The target is the Bet v I/Major latex protein domain-containing protein from Adiantum capillus-veneris.

Target sequence: MKRVDHDVPTAHPVEEVWRVWIKNFQASLPRIVPEHYSSIDYLDGPPLAPGGIFLVKYNTASFPHFDSITARWDVIDHDKYCFKVAILEGGHLGEHSSVKNLSYSAQLVPGPEPNTCITKWTFEYDESIDHDFYEFIKEEMSIFGAAIESHMWSSRSST

Starting minibinder: SVEERIRRAIELIERALELAEDERVRRDLREAIELLRRVLEGESARIVESPDVLLVRVSDTYQFFISDNFVIVVAPDAIYGLLYENPRIR

Modelled complex:
Amino acid sequence: MKRVDHDVPTAHPVEEVWRVWIKNFQASLPRIVPEHYSSIDYLDGPPLAPGGIFLVKYNTASFPHFDSITARWDVIDHDKYCFKVAILEGGHLGEHSSVKNLSYSAQLVPGPEPNTCITKWTFEYDESIDHDFYEFIKEEMSIFGAAIESHMWSSRSST
Amino acid sequence: SVEERIRRAIELIERALELAEDERVRRDLREAIELLRRVLEGESARIVESPDVLLVRVSDTYQFFISDNFVIVVAPDAIYGLLYENPRIR
Repeated sequence: MKRVDHDVPTAHPVEEVWRVWIKNFQASLPRIVPEHYSSIDYLDGPPLAPGGIFLVKYNTASFPHFDSITARWDVIDHDKYCFKVAILEGGHLGEHSSVKNLSYSAQLVPGPEPNTCITKWTFEYDESIDHDFYEFIKEEMSIFGAAIESHMWSSRSST
Repeated sequence: SVEERIRRAIELIERALELAEDERVRRDLREAIELLRRVLEGESARIVESPDVLLVRVSDTYQFFISDNFVIVVAPDAIYGLLYENPRIR
């Protein structure tokens, strides 16, 4: 099993990053980053709780090797601001990367300054045919973080 | 150091600019380089450090996520992911 750790900063408090990203997960991401996410649909199990299963459809103009992933919350803790998602089908499990047993975990923590947040990502997988998979996954999560940061910054005048 | 990370980010953006053909992309990358150079010369910027990524906010519309392996440029009209080409090409 391989493990990749990657920390991404945002200039917003932990609770607000969690609310924008996780509490509004299904509605927010396709609206915020339509060039990457076409839709996020709940499929089965308890929504936003362990055992819940969801489908992410990508914008295939931006991701010609992906069209969707099916994922499951293995852990989601709205009080500790952490989660673990197992990738069940699609995405990096497909022919291009052939990753096996892929999971994404994150813990949000206060950053080095007031009103900042660090998302501490962990990616776990057994193998991949793509030698650069760990570099791409770090960039992928950082693009995701950048999109969240950009959205929250654009909206900063809200009360 | 923060300064060294910004210098390396400028180098990567410059290489991406050499490869870019779309004029809108070229404009955004040129602006990104200029803004980061101003930060190196002492212009004010919001900087948030983490172990792997440096967030630099230069203006209301440009933000940078700088890593050893990539730079993400957040421009008004797009988000660019720029990978270092050693050993791969983007």

All structures and binding outcomes described here are computed, and none has been measured.

## Candidate 1: F70N

F70N is flagged as probably looser than the starting design, which is the first template. The binder's F70, on strand 4, rests against target K138, E139 and S142, whereas asparagine only grazes E139. This stretch of target helix seems to need a larger side chain to cover it. F70 stays.

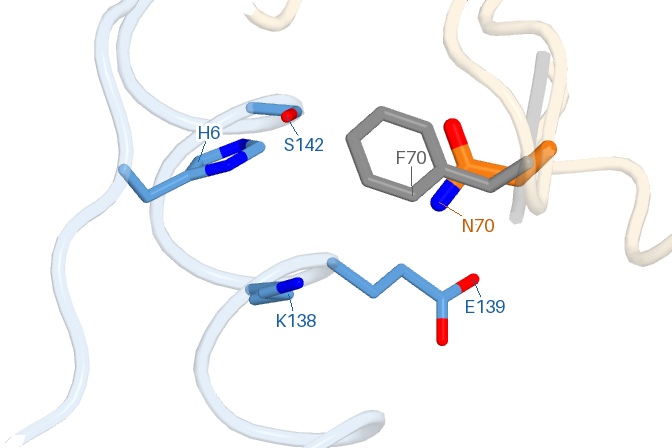
F70N beside target H6, K138, E139 and S142, with the old side chain in gray, the new one in orange and target residues in blue. Dashes in these pictures mark polar contacts in a single prediction; the discussion ignores those that don't recur across predictions.

## Candidate 2: R46F, L55M, Q63K, L83F

Together, R46F, L55M, Q63K and L83F give a much worse predicted binder. In the template, R46 forms a salt bridge with target E113, L55 lies on target P9, T10 and A11, L83 meets target E139, and Q63 is peripheral. The candidate cannot be placed reliably on the target, and no single replacement can be blamed. All are dropped.

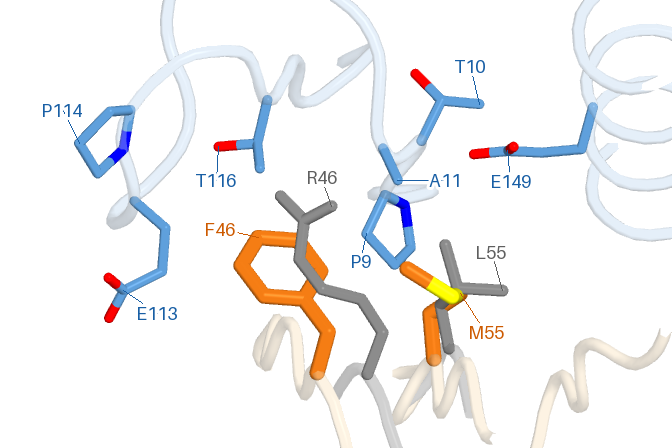
R46F and L55M, with target P9, T10, A11 and E113 among the residues drawn.

## Candidate 3: D52E

The D52E variant is expected to bind less strongly. The binder's loop residue D52 leans on target H6 and hydrogen bonds to the backbone of target D7, despite that residue's like charge. Glutamate keeps the charge but is a carbon longer, which may spoil the fit, although its placement is too uncertain to confirm this. D52 stays.

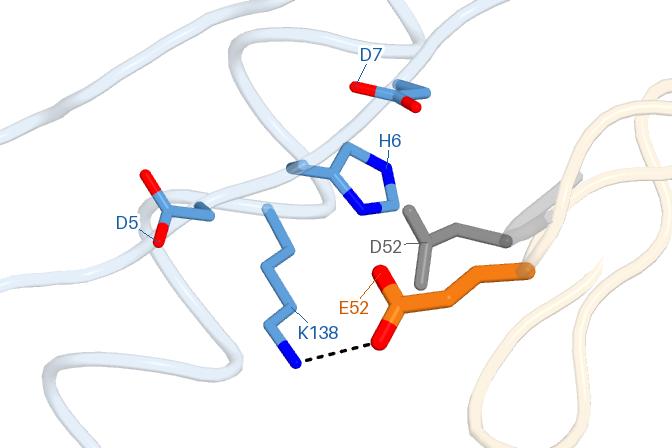
D52E near target D5, H6, D7 and K138.

## Candidate 4: F70Y

With F70Y, predicted binding appears enhanced. Tyrosine keeps the ring's contacts with target K138, E139 and S142, reaches target H6, and hydrogen bonds to H6 and S142. The binder's S50 and V53 also gain contact with target D7 and H6, respectively. Unlike asparagine, tyrosine offers a polar group without giving up the ring, which probably explains their opposite outcomes. This candidate becomes the template.

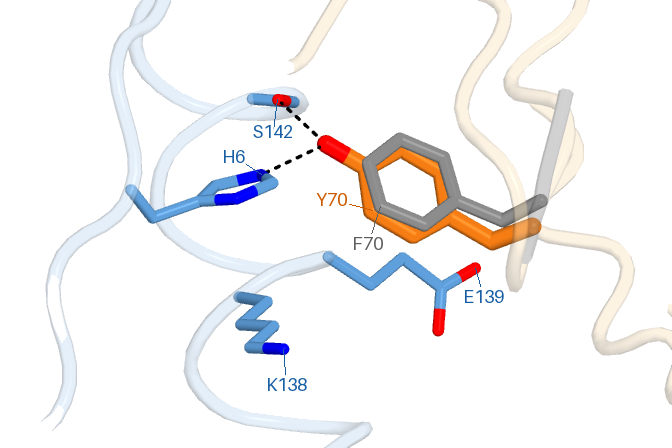
F70Y among target H6, K138, E139 and S142.

## Candidate 5: D52H, R57Y, V74K, R90N

Our model suggests that D52H, R57Y, V74K and R90N together greatly hinder recognition of the target. The template's R57 pairs with target E149 and lies against target W153, while its D52 bonds to the backbone of target D7. Binder V74 skims target A146, and binder R90 touches target H36.

No dependable arrangement emerges for the candidate. Losing the salt bridge to E149 is one plausible cost, but it cannot be separated from the others. The template stands.

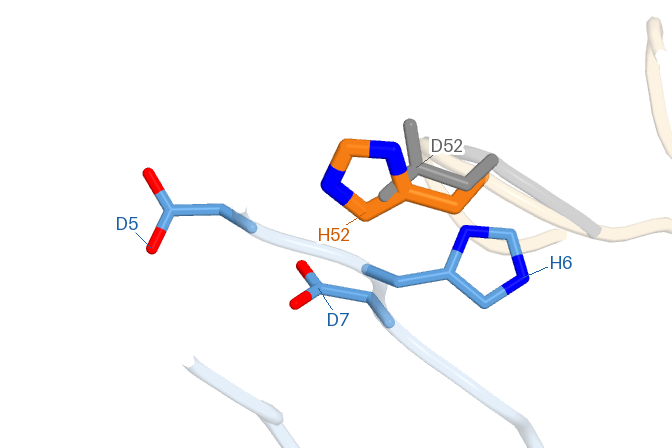
D52H laid onto the earlier design's pose, near target D5, H6 and D7.

## Candidate 6: D60M, S67V, L82N, R88K

The set D60M, S67V, L82N and R88K is flagged as much looser than the template in prediction. Beforehand, binder D60 and L82 make backbone hydrogen bonds with target W153 and E139, while binder S67 and R88 only brush the target. Backbone bonds can survive a side-chain replacement, and the new complex is uncertain, so the contacts leave this loss unexplained. None is kept.

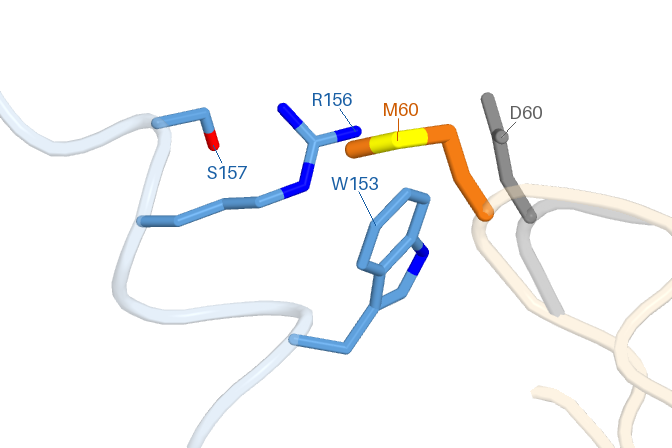
D60M beside target W153, R156 and S157.

## Candidate 7: G81K

G81K makes a worse predicted binder. The binder's G81, on strand 5, hardly reaches target E139. Lysine lies against target E139 and I143 and forms salt bridges with E139 and E140. These contacts look favorable and do not explain the result: added salt bridges need not improve a design. The template keeps glycine.

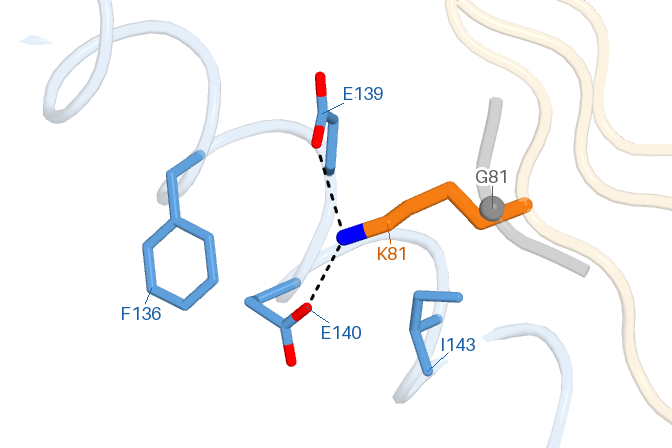
G81K with target F136, E139, E140 and I143.

## Candidate 8: Y62G, Q63A, G81K, E85K

The variant with Y62G, Q63A, G81K and E85K is expected to bind more strongly. Binder K81 pairs with target E139, and K85 reaches from a binder loop to pair with target D132, where glutamate had no lasting contact. On binder strand 3, position 62 has no stable target contact before or after, and Q63A gives up only glancing ones.

Elsewhere, binder R46 trades its salt bridge with target E113 for a hydrogen bond to the backbone of target A11. Binder F65 and V74 gain contact with target G145 and A146, and binder D60 loses its bond to target W153.

Lysines plausibly suit this acidic helix, but G81K alone is unfavorable, so the gain appears to depend on one or more of its companions. All four replacements enter the template.

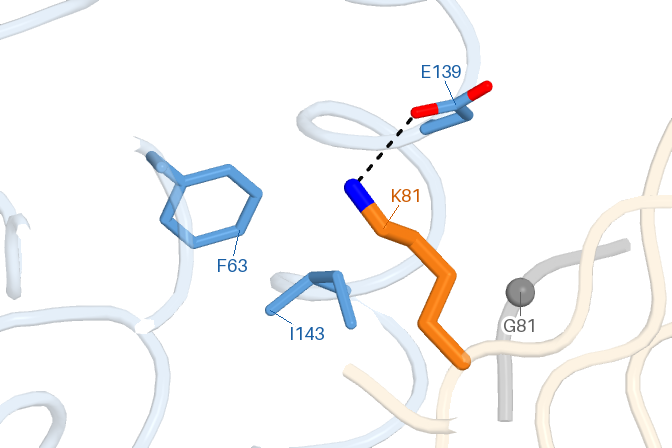
G81K with target F63, E139 and I143.

## Candidate 9: R57V, D60E, F65M, I72T

In the presence of R57V, D60E, F65M and I72T, modelled binding appears diminished. Binder V57 still touches target W153 but lacks arginine's salt bridge to target E149 and hydrogen bond to target H12. Binder M65 keeps target V8 and G145 while letting go of A146 and E149.

I72T exchanges packing against target S142 and I143 for a hydrogen bond to S142, and binder Y70 loses its own bond to that serine. Binder E60 adds a hydrogen bond to target S157. The new polar contacts apparently fail to repay the losses, and the set is dropped.

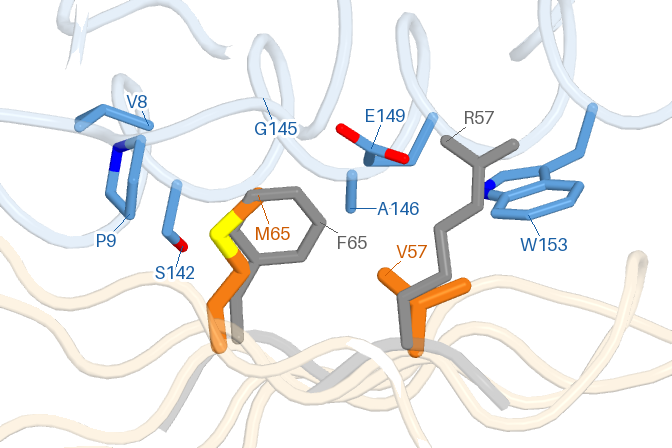
F65M and R57V near target V8, G145, A146, E149 and W153.

## Candidate 10: S50F

Our model suggests that S50F severely hinders recognition. The binder's small loop serine hydrogen bonds to the backbone of target D7. Phenylalanine loses that bond and lies against target P9, P112, T116 and I118. The binder shifts, and its V48, P51 and D52 lose their packing against target P9, D7 and H6, respectively. The ring is probably too bulky for the original fit, and S50 stays.

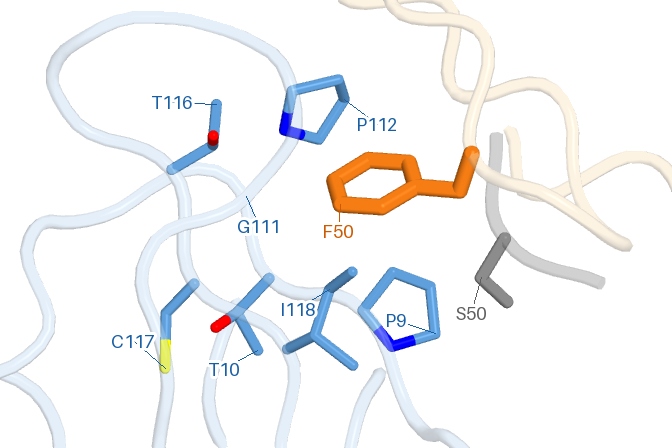
S50F among target P9, P112, T116 and I118.

## Candidate 11: F65H

The prediction flags F65H as far looser than the template. F65, on binder strand 3, spans target V8, G145, A146 and E149. Histidine keeps G145 and A146 and hydrogen bonds to target S142, but loses V8 and E149. As the reduced reach of methionine also suggests, this patch seems to suit a broad, nonpolar ring. F65 stays.

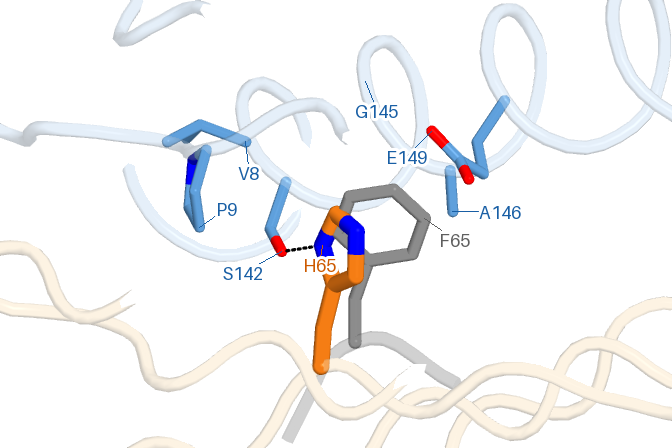
F65H near target V8, S142, G145, A146 and E149.

## Candidate 12: S59G

S59G yields a better predicted binder. Both serine and glycine only skim target W153, and the one other change is that binder S50 loses contact with target P9. The contacts do not account for the gain, though glycine may let this binder loop turn more easily. S59G joins the template.

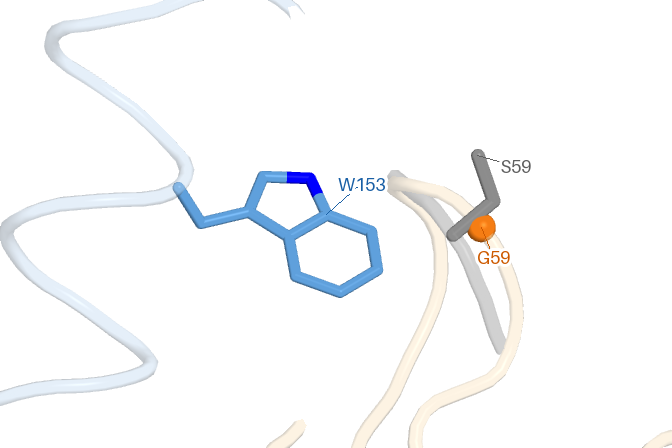
S59G beside target W153.

## Candidate 13: P51Y

The P51Y variant is predicted to bind less strongly. The binder's P51 sits against target D7, which tyrosine scarcely reaches despite its size. Binder R57 also loses its hydrogen bond to target H12. Proline's rigidity may help shape this loop, and it is retained.

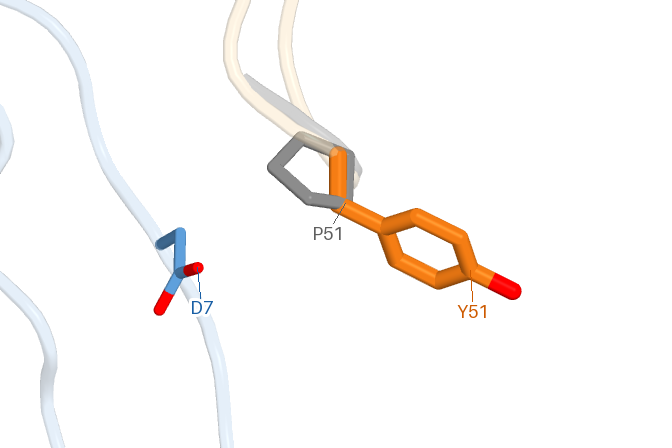
P51Y beside target D7.

## Candidate 14: K81E

With K81E, computed binding appears sharply diminished. In the current template, K81 forms salt bridges with target E139 and E140. Glutamate still touches E139 but sets one negative charge beside another, and binder I79 loses its backbone hydrogen bond with target E35. Repulsion is a likely cause, since lysine alone brought no gain over glycine. K81 stays.

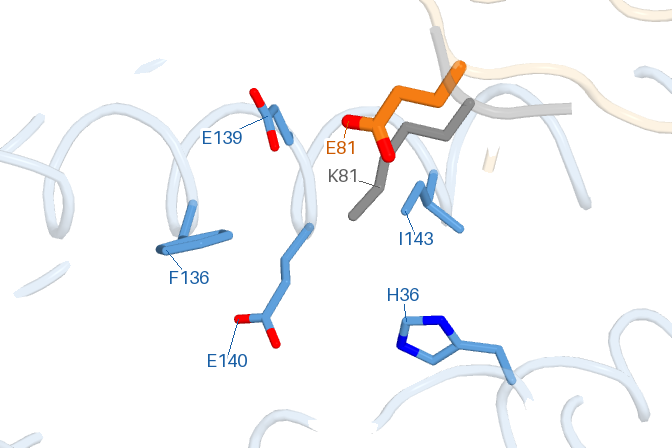
K81E with target H36, F136, E139, E140 and I143.

## Candidate 15: R46Q

Our model suggests that R46Q hinders recognition. From binder strand 1, R46 hydrogen bonds to the backbone of target A11 and P114. The shorter, neutral glutamine only grazes these and target T116, and the bond between binder I79 and target E35 is also lost. Arginine's reach and hydrogen-bond donors seem to matter, and it is kept.

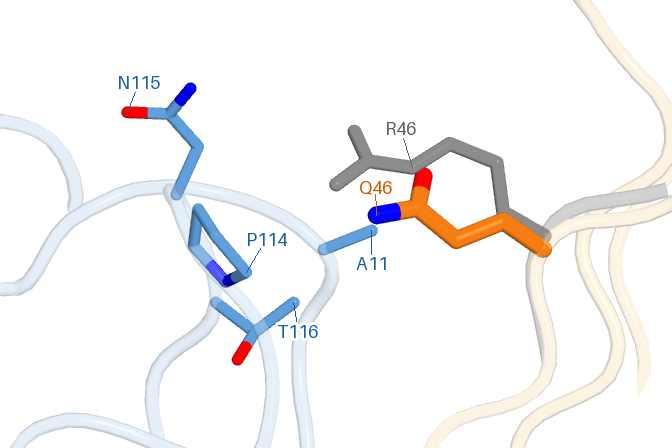
R46Q near target A11, P114, N115 and T116.

## Candidate 16: I47V

I47V is flagged as about equal to the template in predicted binding. I47, on binder strand 1, just brushes target E113, and valine makes no lasting contact, so there is probably little to lose. The template keeps I47.

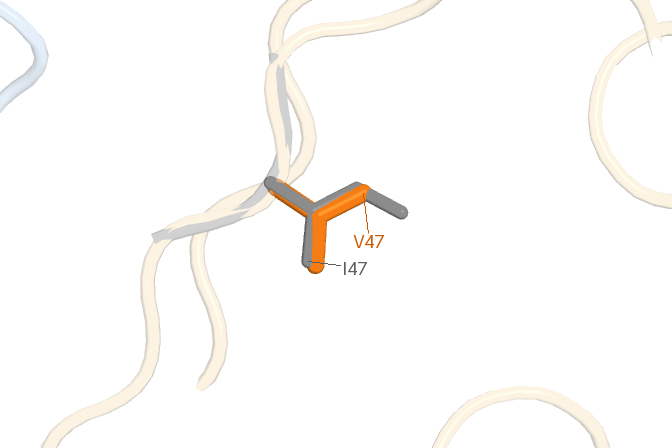
I47V, with no target residue close enough to be drawn.

## Candidate 17: A78V

A78V is predicted to be a neutral change. On binder strand 5, alanine and valine alike make only glancing contact with target E35, so the added bulk appears to find no partner. A78 stays.

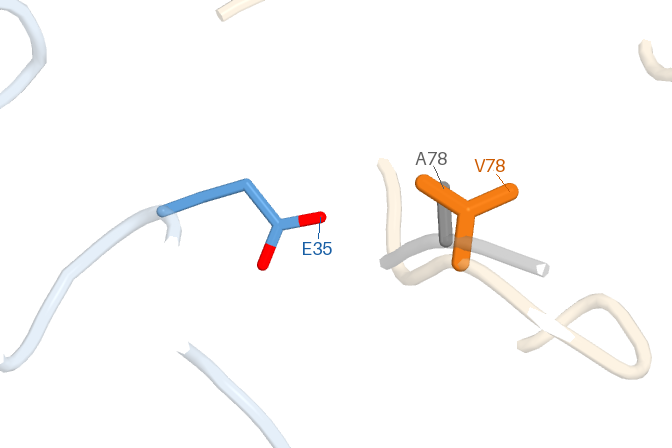
A78V beside target E35.

## The final design

The best design is candidate 12, which carries S59G, Y62G, Q63A, F70Y, G81K and E85K. It is predicted to bind far better than the starting design, and its interface is modelled with confidence.

Final sequence: SVEERIRRAIELIERALELAEDERVRRDLREAIELLRRVLEGESARIVESPDVLLVRVGDTGAFFISDNYVIVVAPDAIYKLLYKNPRIR

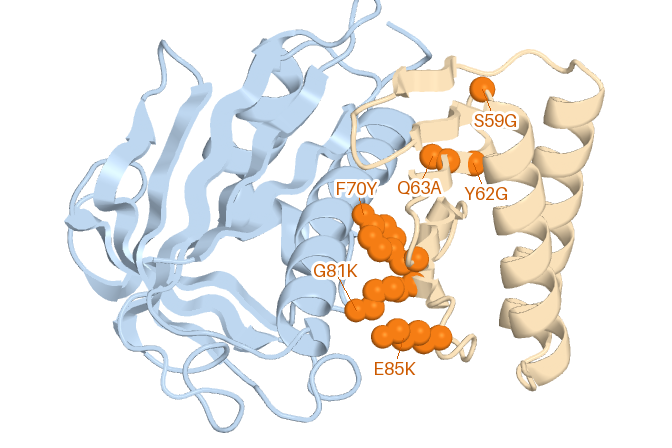
The whole final complex, with the target in pale blue, the binder in pale orange and side chains that differ from the start as orange spheres.

## What the target wants

Against the target helix that runs through E139 to E149, the predictions favor aromatic and nonpolar binder side chains: phenylalanine at 65 and tyrosine at 70, supported by I72 and V74. A polar group helps when the ring's packing is preserved, while smaller polar replacements at 65 and 70 fare worse.

Along target H6 to A11, they favor keeping the compact binder loop of S50, P51 and D52, with its hydrogen bonds to the target backbone. Each larger side chain tried in this loop lowers predicted binding. The binder's nonpolar V48, V53 and L55 surround target P9, and arginine is preferred over glutamine at binder position 46.

The target's acidic E139, E140 and E149 are met by binder K81 and R57. Negative charge at 81 is best avoided, though lysine there improves on glycine only as part of a combination, and R57 is never replaced alone. At the margins, the predictions favor glycine at binder position 59 and are indifferent to valine at 47 or 78.